# A nanobody against a helix-turn-helix regulator from Morganella morganii

A site that mixes hydrocarbon, exposed backbone and charge poses a difficult problem: a binder must cover the nonpolar groups while compensating the polar ones for any water it displaces. A nanobody (VHH) faced such a surface on a helix-turn-helix transcriptional regulator from Morganella morganii. All structures and binding effects described here were computed, and none was tested by experiment.

Target sequence: MSLNQSDRMSLNKSAGALIRDLRKKKKISGEVLAGFVGVTQQQISRYERGETELTLGKLQEIAGFLGLSFWQFTDLLYSYHIKYINKK

Starting nanobody: QVQLQESGGGLVQAGDSLRLSCAASGRSFSVYAMGWFRQAPGKEREFVAASGLTLKYADSVKGRFTISRNNAKNTVYLQMNSLKPEDTAVYYCVAIVVDLSSSSSDLDLRGYWGQGTQVTVSS

Structure prediction before any mutation:
Amino acid sequence: MSLNQSDRMSLNKSAGALIRDLRKKKKISGEVLAGFVGVTQQQISRYERGETELTLGKLQEIAGFLGLSFWQFTDLLYSYHIKYINKK
Amino acid sequence: QVQLQESGGGLVQAGDSLRLSCAASGRSFSVYAMGWFRQAPGKEREFVAASGLTLKYADSVKGRFTISRNNAKNTVYLQMNSLKPEDTAVYYCVAIVVDLSSSSSDLDLRGYWGQGTQVTVSS
């Protein structure tokens, strides 16, 4: 597999971590988020652990329930991702 | 800071209808989305319906339940038709609200739960 696959897996984990951290800060349970975006709670958990990829539309919907536009989410994701790839 | 109050629960017969209401109250907020969950005795809480960007329904209630909102009253409704004994549960209102007292450039959203209202459907 290519370096691009490794980068995508790392980005998925950063996005999942950001979703989880924002959700917890706003006191929105995984159960509530799952219901409002039309997926199972298990699927939210998989997104948050970076175990599956999000479509752009689903990401936009999730970001909205976390108080962010799609573009605000991607700005934070960039910052979050840089922190993750620099961690030891 | 924001409180949710459900009403409209009760004891009914299979095939009957009920309408649940949930009103959000407090200071300096607006409602982003509202929805309903339910928990039957001995079961995990499950999603029922939500009114957010779009309307969402659990498969088990599609075609029988209808969610609606009155934004001026910060109130969500759940019209429950063709009730079945398996609809027996405590129904919980959930709201995602914007805190208007914040001066942040980002939306300051917060989740709240109501206390629940009992719906009992006898056969």

Residues are numbered sequentially along each chain, without an antibody numbering scheme. The target offered nonpolar I28, V32, F36, F65 and L66 amid charged K26, K27, E31 and E61. The nanobody met them with its three CDR loops and part of its framework. Every mutation was in the nanobody, and each variant was built on and compared with the best design so far, the current lead.

## 1. Y32G, A50L and L107I

Y32 in CDR1 hydrogen-bonded to the backbone of target G64 and lay against F65. A50 in CDR2 touched target F36, and L107 in CDR3 touched target G67. Mutating all three brought a large predicted loss. The complex could not be modeled reliably, and no single mutation could be blamed.

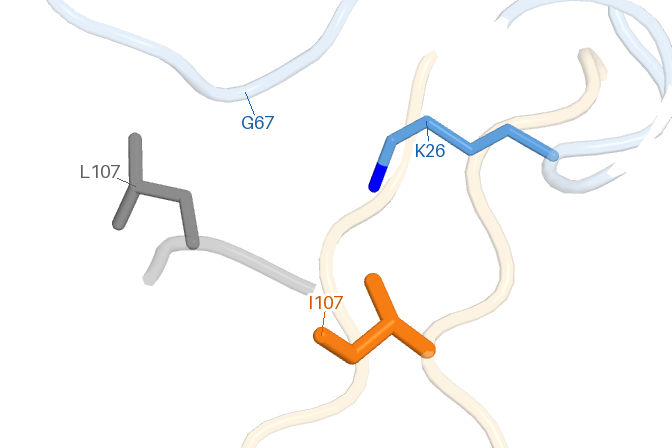
L107I near target K26 and G67, with the variant laid onto the earlier pose (old side chain gray, new one orange, target residues blue). Here and below, any dashes link polar atoms that lie close in one sampled model; only those that persist from model to model count as bonds in the text.

## 2. G111F

G111 in CDR3 made a backbone-to-backbone hydrogen bond with target K26. With phenylalanine there, predicted binding was reduced. No dependable binding geometry emerged, possibly because the rigid ring fitted poorly where the two chains came close.

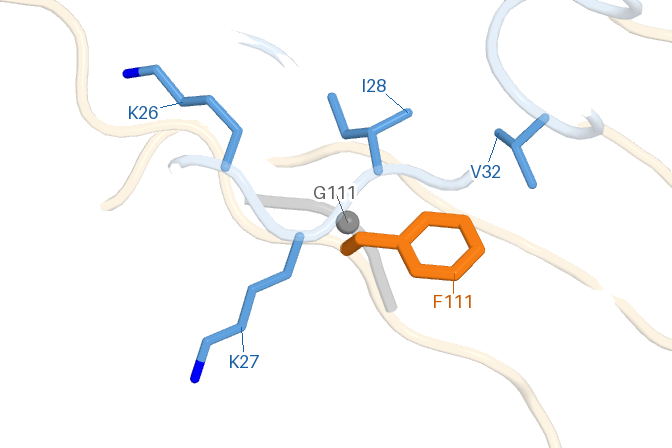
G111F with target K26, K27, I28 and V32.

## 3. L107G

This mutation removed the CDR3 side chain that rested on target G67. Predicted binding was unchanged. The glycine made no lasting contact, suggesting that the leucine had contributed little.

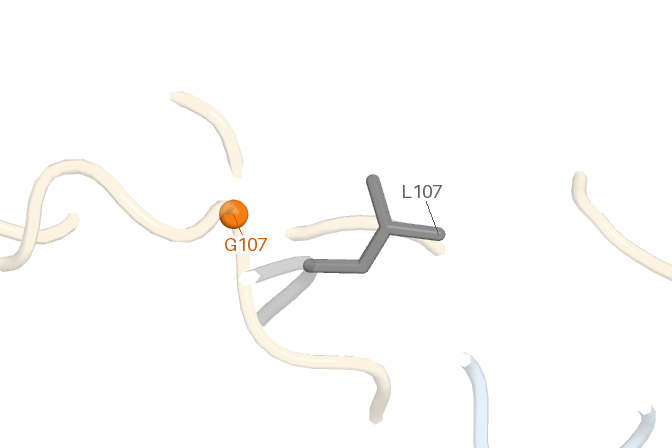
L107G with the old binder laid onto the new pose and no target residue close enough to draw.

## 4. R110K

R110 in CDR3 lay against target K27, bringing like charges together. The predicted effect of lysine was neutral. It only grazed target K26, while binder K56 now came near target K58. Exchanging one cation for another probably left the electrostatic balance much as it was.

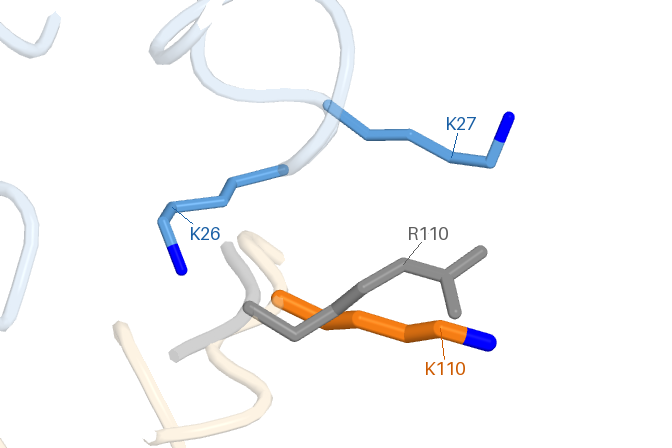
R110K beside target K26 and K27.

## 5. K56N

K56 in CDR2 ran along target F36, V37 and G38 and formed a salt bridge with E61. Asparagine made no appreciable difference to predicted binding. It gave up those contacts but hydrogen-bonded to the backbone of target F36, which may have offset the loss.

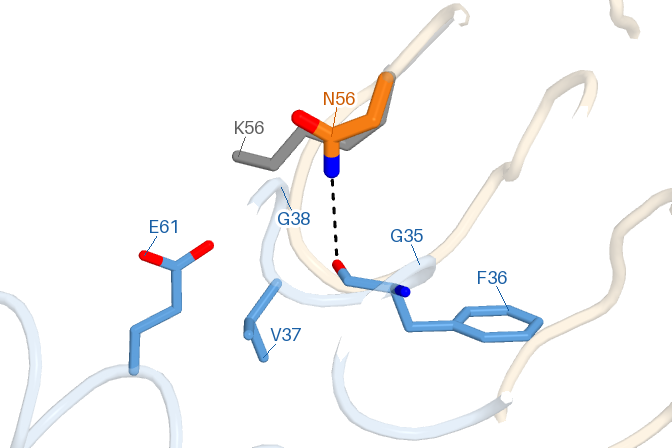
K56N with target F36, V37, G38 and E61.

## 6. Y32T

Threonine replaced the CDR1 tyrosine that touched target G64 and F65. Predicted binding held level. The shorter residue had no consistent contact with the target, so the ring and its hydrogen bond appeared dispensable in this lead.

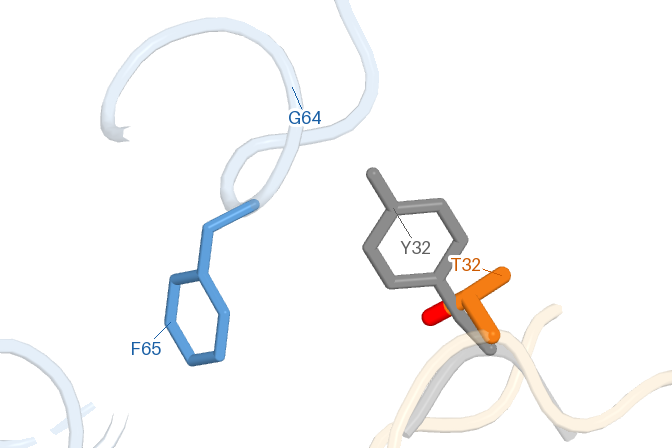
Y32T near target G64 and F65.

## 7. K56R

The lysine that spanned target F36 to G38 and paired with E61 became arginine. Predicted binding was improved, and this variant became the current lead.

R56 kept the salt bridge and the contacts with target V37 and G38, and added a hydrogen bond to the backbone of F36. Its guanidinium group carries both a charge and several hydrogen-bond donors, which probably let it combine what lysine and asparagine had offered separately.

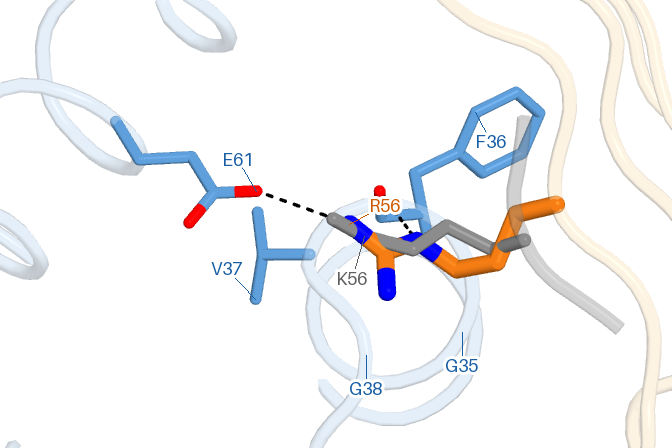
K56R with target F36, V37, G38 and E61.

## 8. Y32F, V94I and G111R

Binder Y32 bonded to the backbone of target G64 and touched F65, V94 in CDR3 met target V32, and G111 bonded to the backbone of target K26. The predicted effect of the three mutations was strongly negative, and the model settled on no trustworthy arrangement. Arginine near target K26 and K27 could have been repelled, or isoleucine crowded, but neither was tested alone.

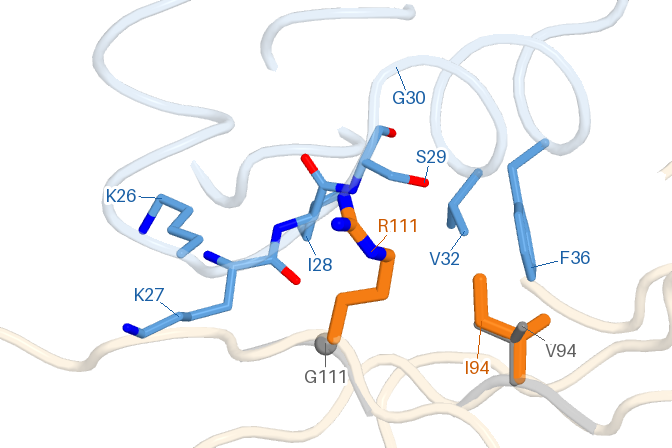
G111R and V94I near target K26, K27, V32 and F36, with the variant laid onto the earlier pose.

## 9. L53E

L53 in CDR2 had no regular partner on the target. Glutamate left predicted binding unchanged and likewise found no partner, as might be expected of a position facing solvent. Elsewhere, binder Y32 and V94 gained contact with target G64 and F36, respectively, while L107 left target G67.

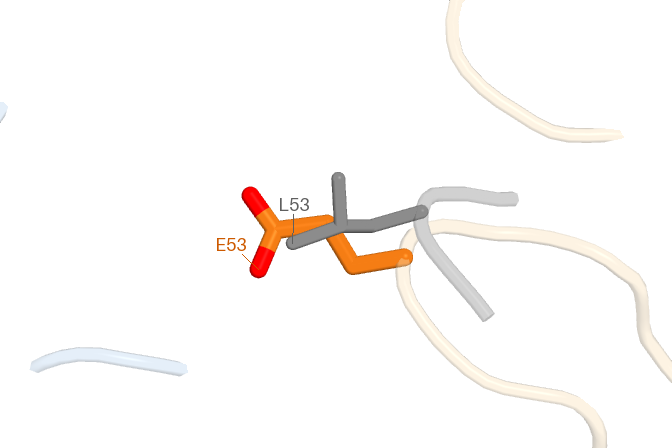
L53E, with no target residue near enough to be shown.

## 10. M34L, L107Q and L109E

M34 in CDR1 brushed target F36, L107 touched target G67, and L109 in CDR3 covered target K26, L66 and G67. Together the mutations gave a predicted loss.

L34 remained marginal, Q107 lost contact, and E109 lay against target K27 instead. Binder Y32 also lost its hydrogen bond, and R110 and W113 left target K27 and E31, respectively. Replacing the nonpolar cover of target L66 with a charged group was a plausible cause, though it was not isolated.

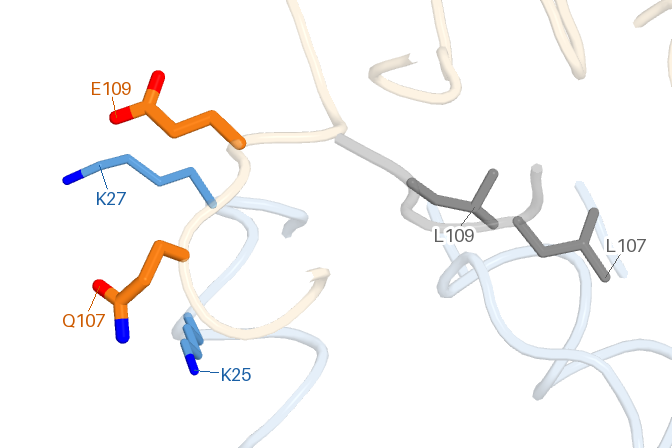
L109E and L107Q near target K25 and K27, with the old binder laid onto the new pose.

## 11. Y32Q, G35A and L107I

In the lead, Y32 engaged target G64 and F65, the binder's G35 in CDR1 just reached target F36, and L107 rested on target G67. Predicted binding was reduced in the triple mutant.

Q32 and I107 made no steady contacts, whereas binder A35 and I96 both met target F36. Positions 32 and 107 had each tolerated losing their contacts before, which cast some suspicion on the added methyl at 35, but the contacts did not settle the cause.

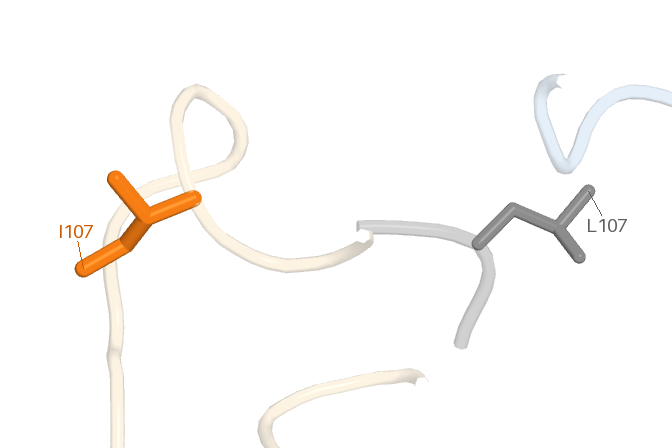
L107I with the old binder laid onto the new pose and no target residue within drawing range.

## 12. R56F

R56 bonded to the backbone of target F36, lay along V37 and G38, and paired with E61. Phenylalanine caused a large predicted loss and left the binding mode uncertain. Loss of charge alone seemed an insufficient explanation, since asparagine had been tolerated. More likely, a bulky ring with no hydrogen-bond donor suited this polar spot poorly.

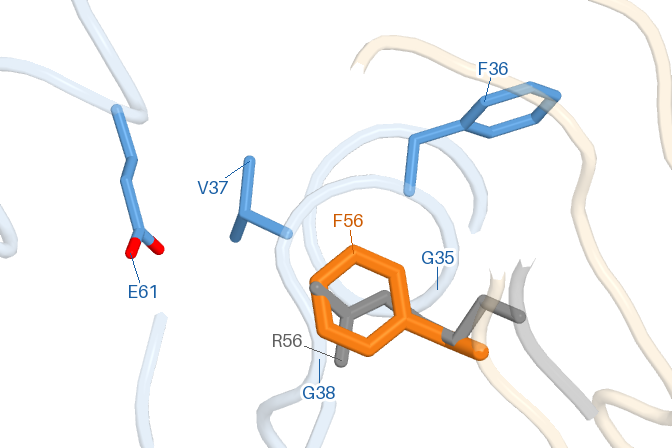
R56F with target F36, V37, G38 and E61.

## 13. A50P

The methyl group of A50 in CDR2 touched target F36. With proline, the predicted effect was negative. P50 still met that ring, and binder Y32 and I96 gained contacts, but R56 lost its contact with target V37. Proline restricts the backbone and lacks an amide hydrogen, so it may have distorted the strand leading into CDR2.

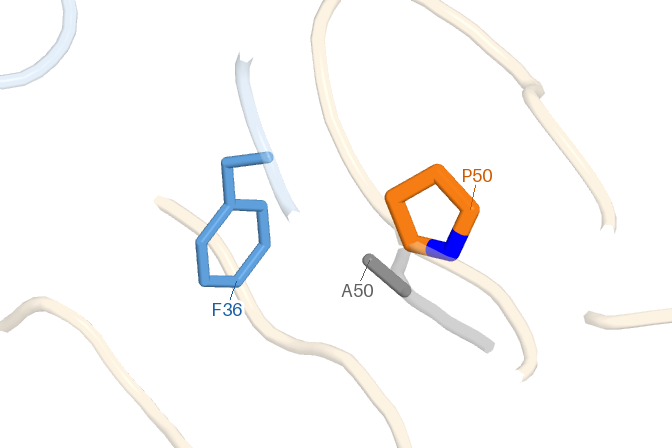
A50P against target F36.

## 14. R56Y, R110W and G111D

R56 engaged target F36 to G38 and E61, R110 lay against target K27, and G111 bonded to the backbone of target K26. This combination reduced predicted binding.

Y56 covered the same stretch and hydrogen-bonded to target E61, but lacked the salt bridge and backbone bond. W110 stayed on target K27, and D111 touched target V32 in place of the bond to K26. Elsewhere, binder D106 paired with target K25, while V94 and I96 moved from target V32 and I28 toward F36. Losing arginine at 56 probably contributed, although the effects could not be separated.

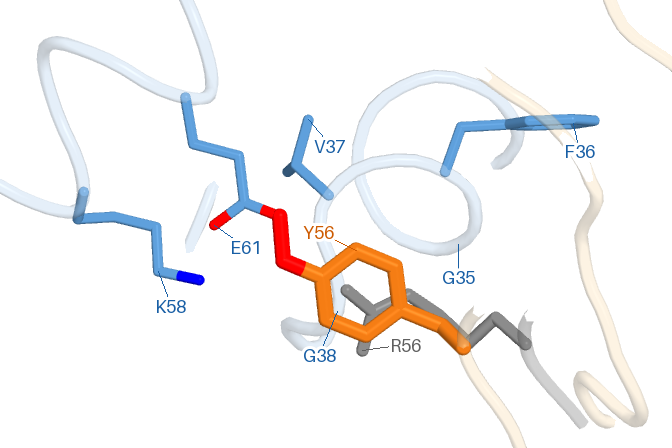
R56Y with target F36, V37, G38, K58 and E61.

## 15. G111E

Glutamate replaced the CDR3 glycine whose backbone bonded to target K26. The result was a large predicted gain, and the variant became the current lead, retaining R56.

E111 gave up that bond but lay against target I28 and V32 and hydrogen-bonded to both the backbone and side chain of S29. Binder I96 and L109 gained contact with target V32 and I28, respectively, while V94 shifted from V32 to F36. Glutamate's methylenes apparently covered nonpolar surface while delivering the carboxylate to the serine. The shorter aspartate, tried only alongside other mutations, had made no such bonds.

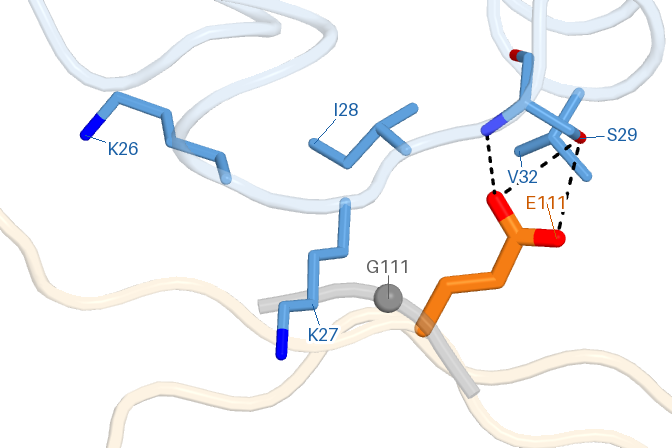
G111E with target K26, I28, S29 and V32.

## 16. L53E, L107D and L109V

In this lead, L53 touched target G64. L107 met target G67 and bonded through its backbone to K26, while L109 covered target K26, I28 and L66. Predicted binding was improved, and all three mutations were carried forward.

E53 had no stable contact, D107 preserved the leucine's interactions, and V109 lay against target K26, L66 and G67. Binder A33 and F37 gained contact with target F65 and F36, respectively. Y32 traded its hydrogen bond for simple contact with target G64, and I96 left target V32. Added negative charge near the target's lysines or a better fit of valine may have helped, but no mutation could be credited individually.

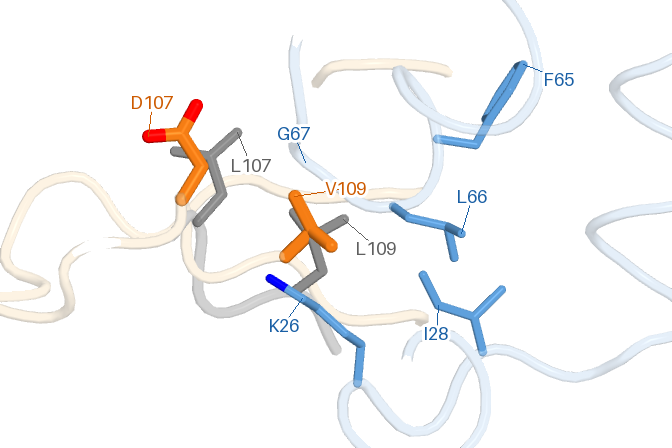
L109V and L107D with target K26, I28, F65, L66 and G67.

## What the target favored

The best design carried L53E, K56R, L107D, L109V and G111E. Its interface was modeled with confidence, and its predicted binding was greatly improved over the start.

Final nanobody: QVQLQESGGGLVQAGDSLRLSCAASGRSFSVYAMGWFRQAPGKEREFVAASGETLRYADSVKGRFTISRNNAKNTVYLQMNSLKPEDTAVYYCVAIVVDLSSSSSDDDVREYWGQGTQVTVSS

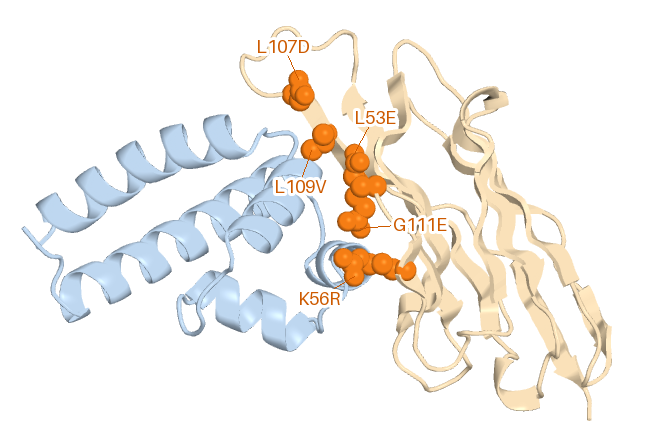
The whole final complex, with the target pale blue, the binder pale orange and side chains that differ from the start as orange spheres.

The predictions favored a nonpolar center flanked by well-placed polar groups. Binder A33, F37, F47, A50, V94, I96 and W113 together covered target I28, V32, F36 and F65, and framework R45 paired with target E31, although most of these positions were never varied. The clearest preferences were for glutamate at binder position 111, reaching target S29, and arginine at 56, joining the target backbone around F36 to E61. A nonpolar residue at 109 appeared to suit target L66, while positions 32, 53, 107 and 110 each tolerated a substitution on its own.

The predictions disfavored phenylalanine at 56 or 111 and proline at 50. Tyrosine at 56, glutamate at 109, arginine at 111 and larger residues at 35, 50 or 94 also warranted caution, though that evidence came largely from combined mutations.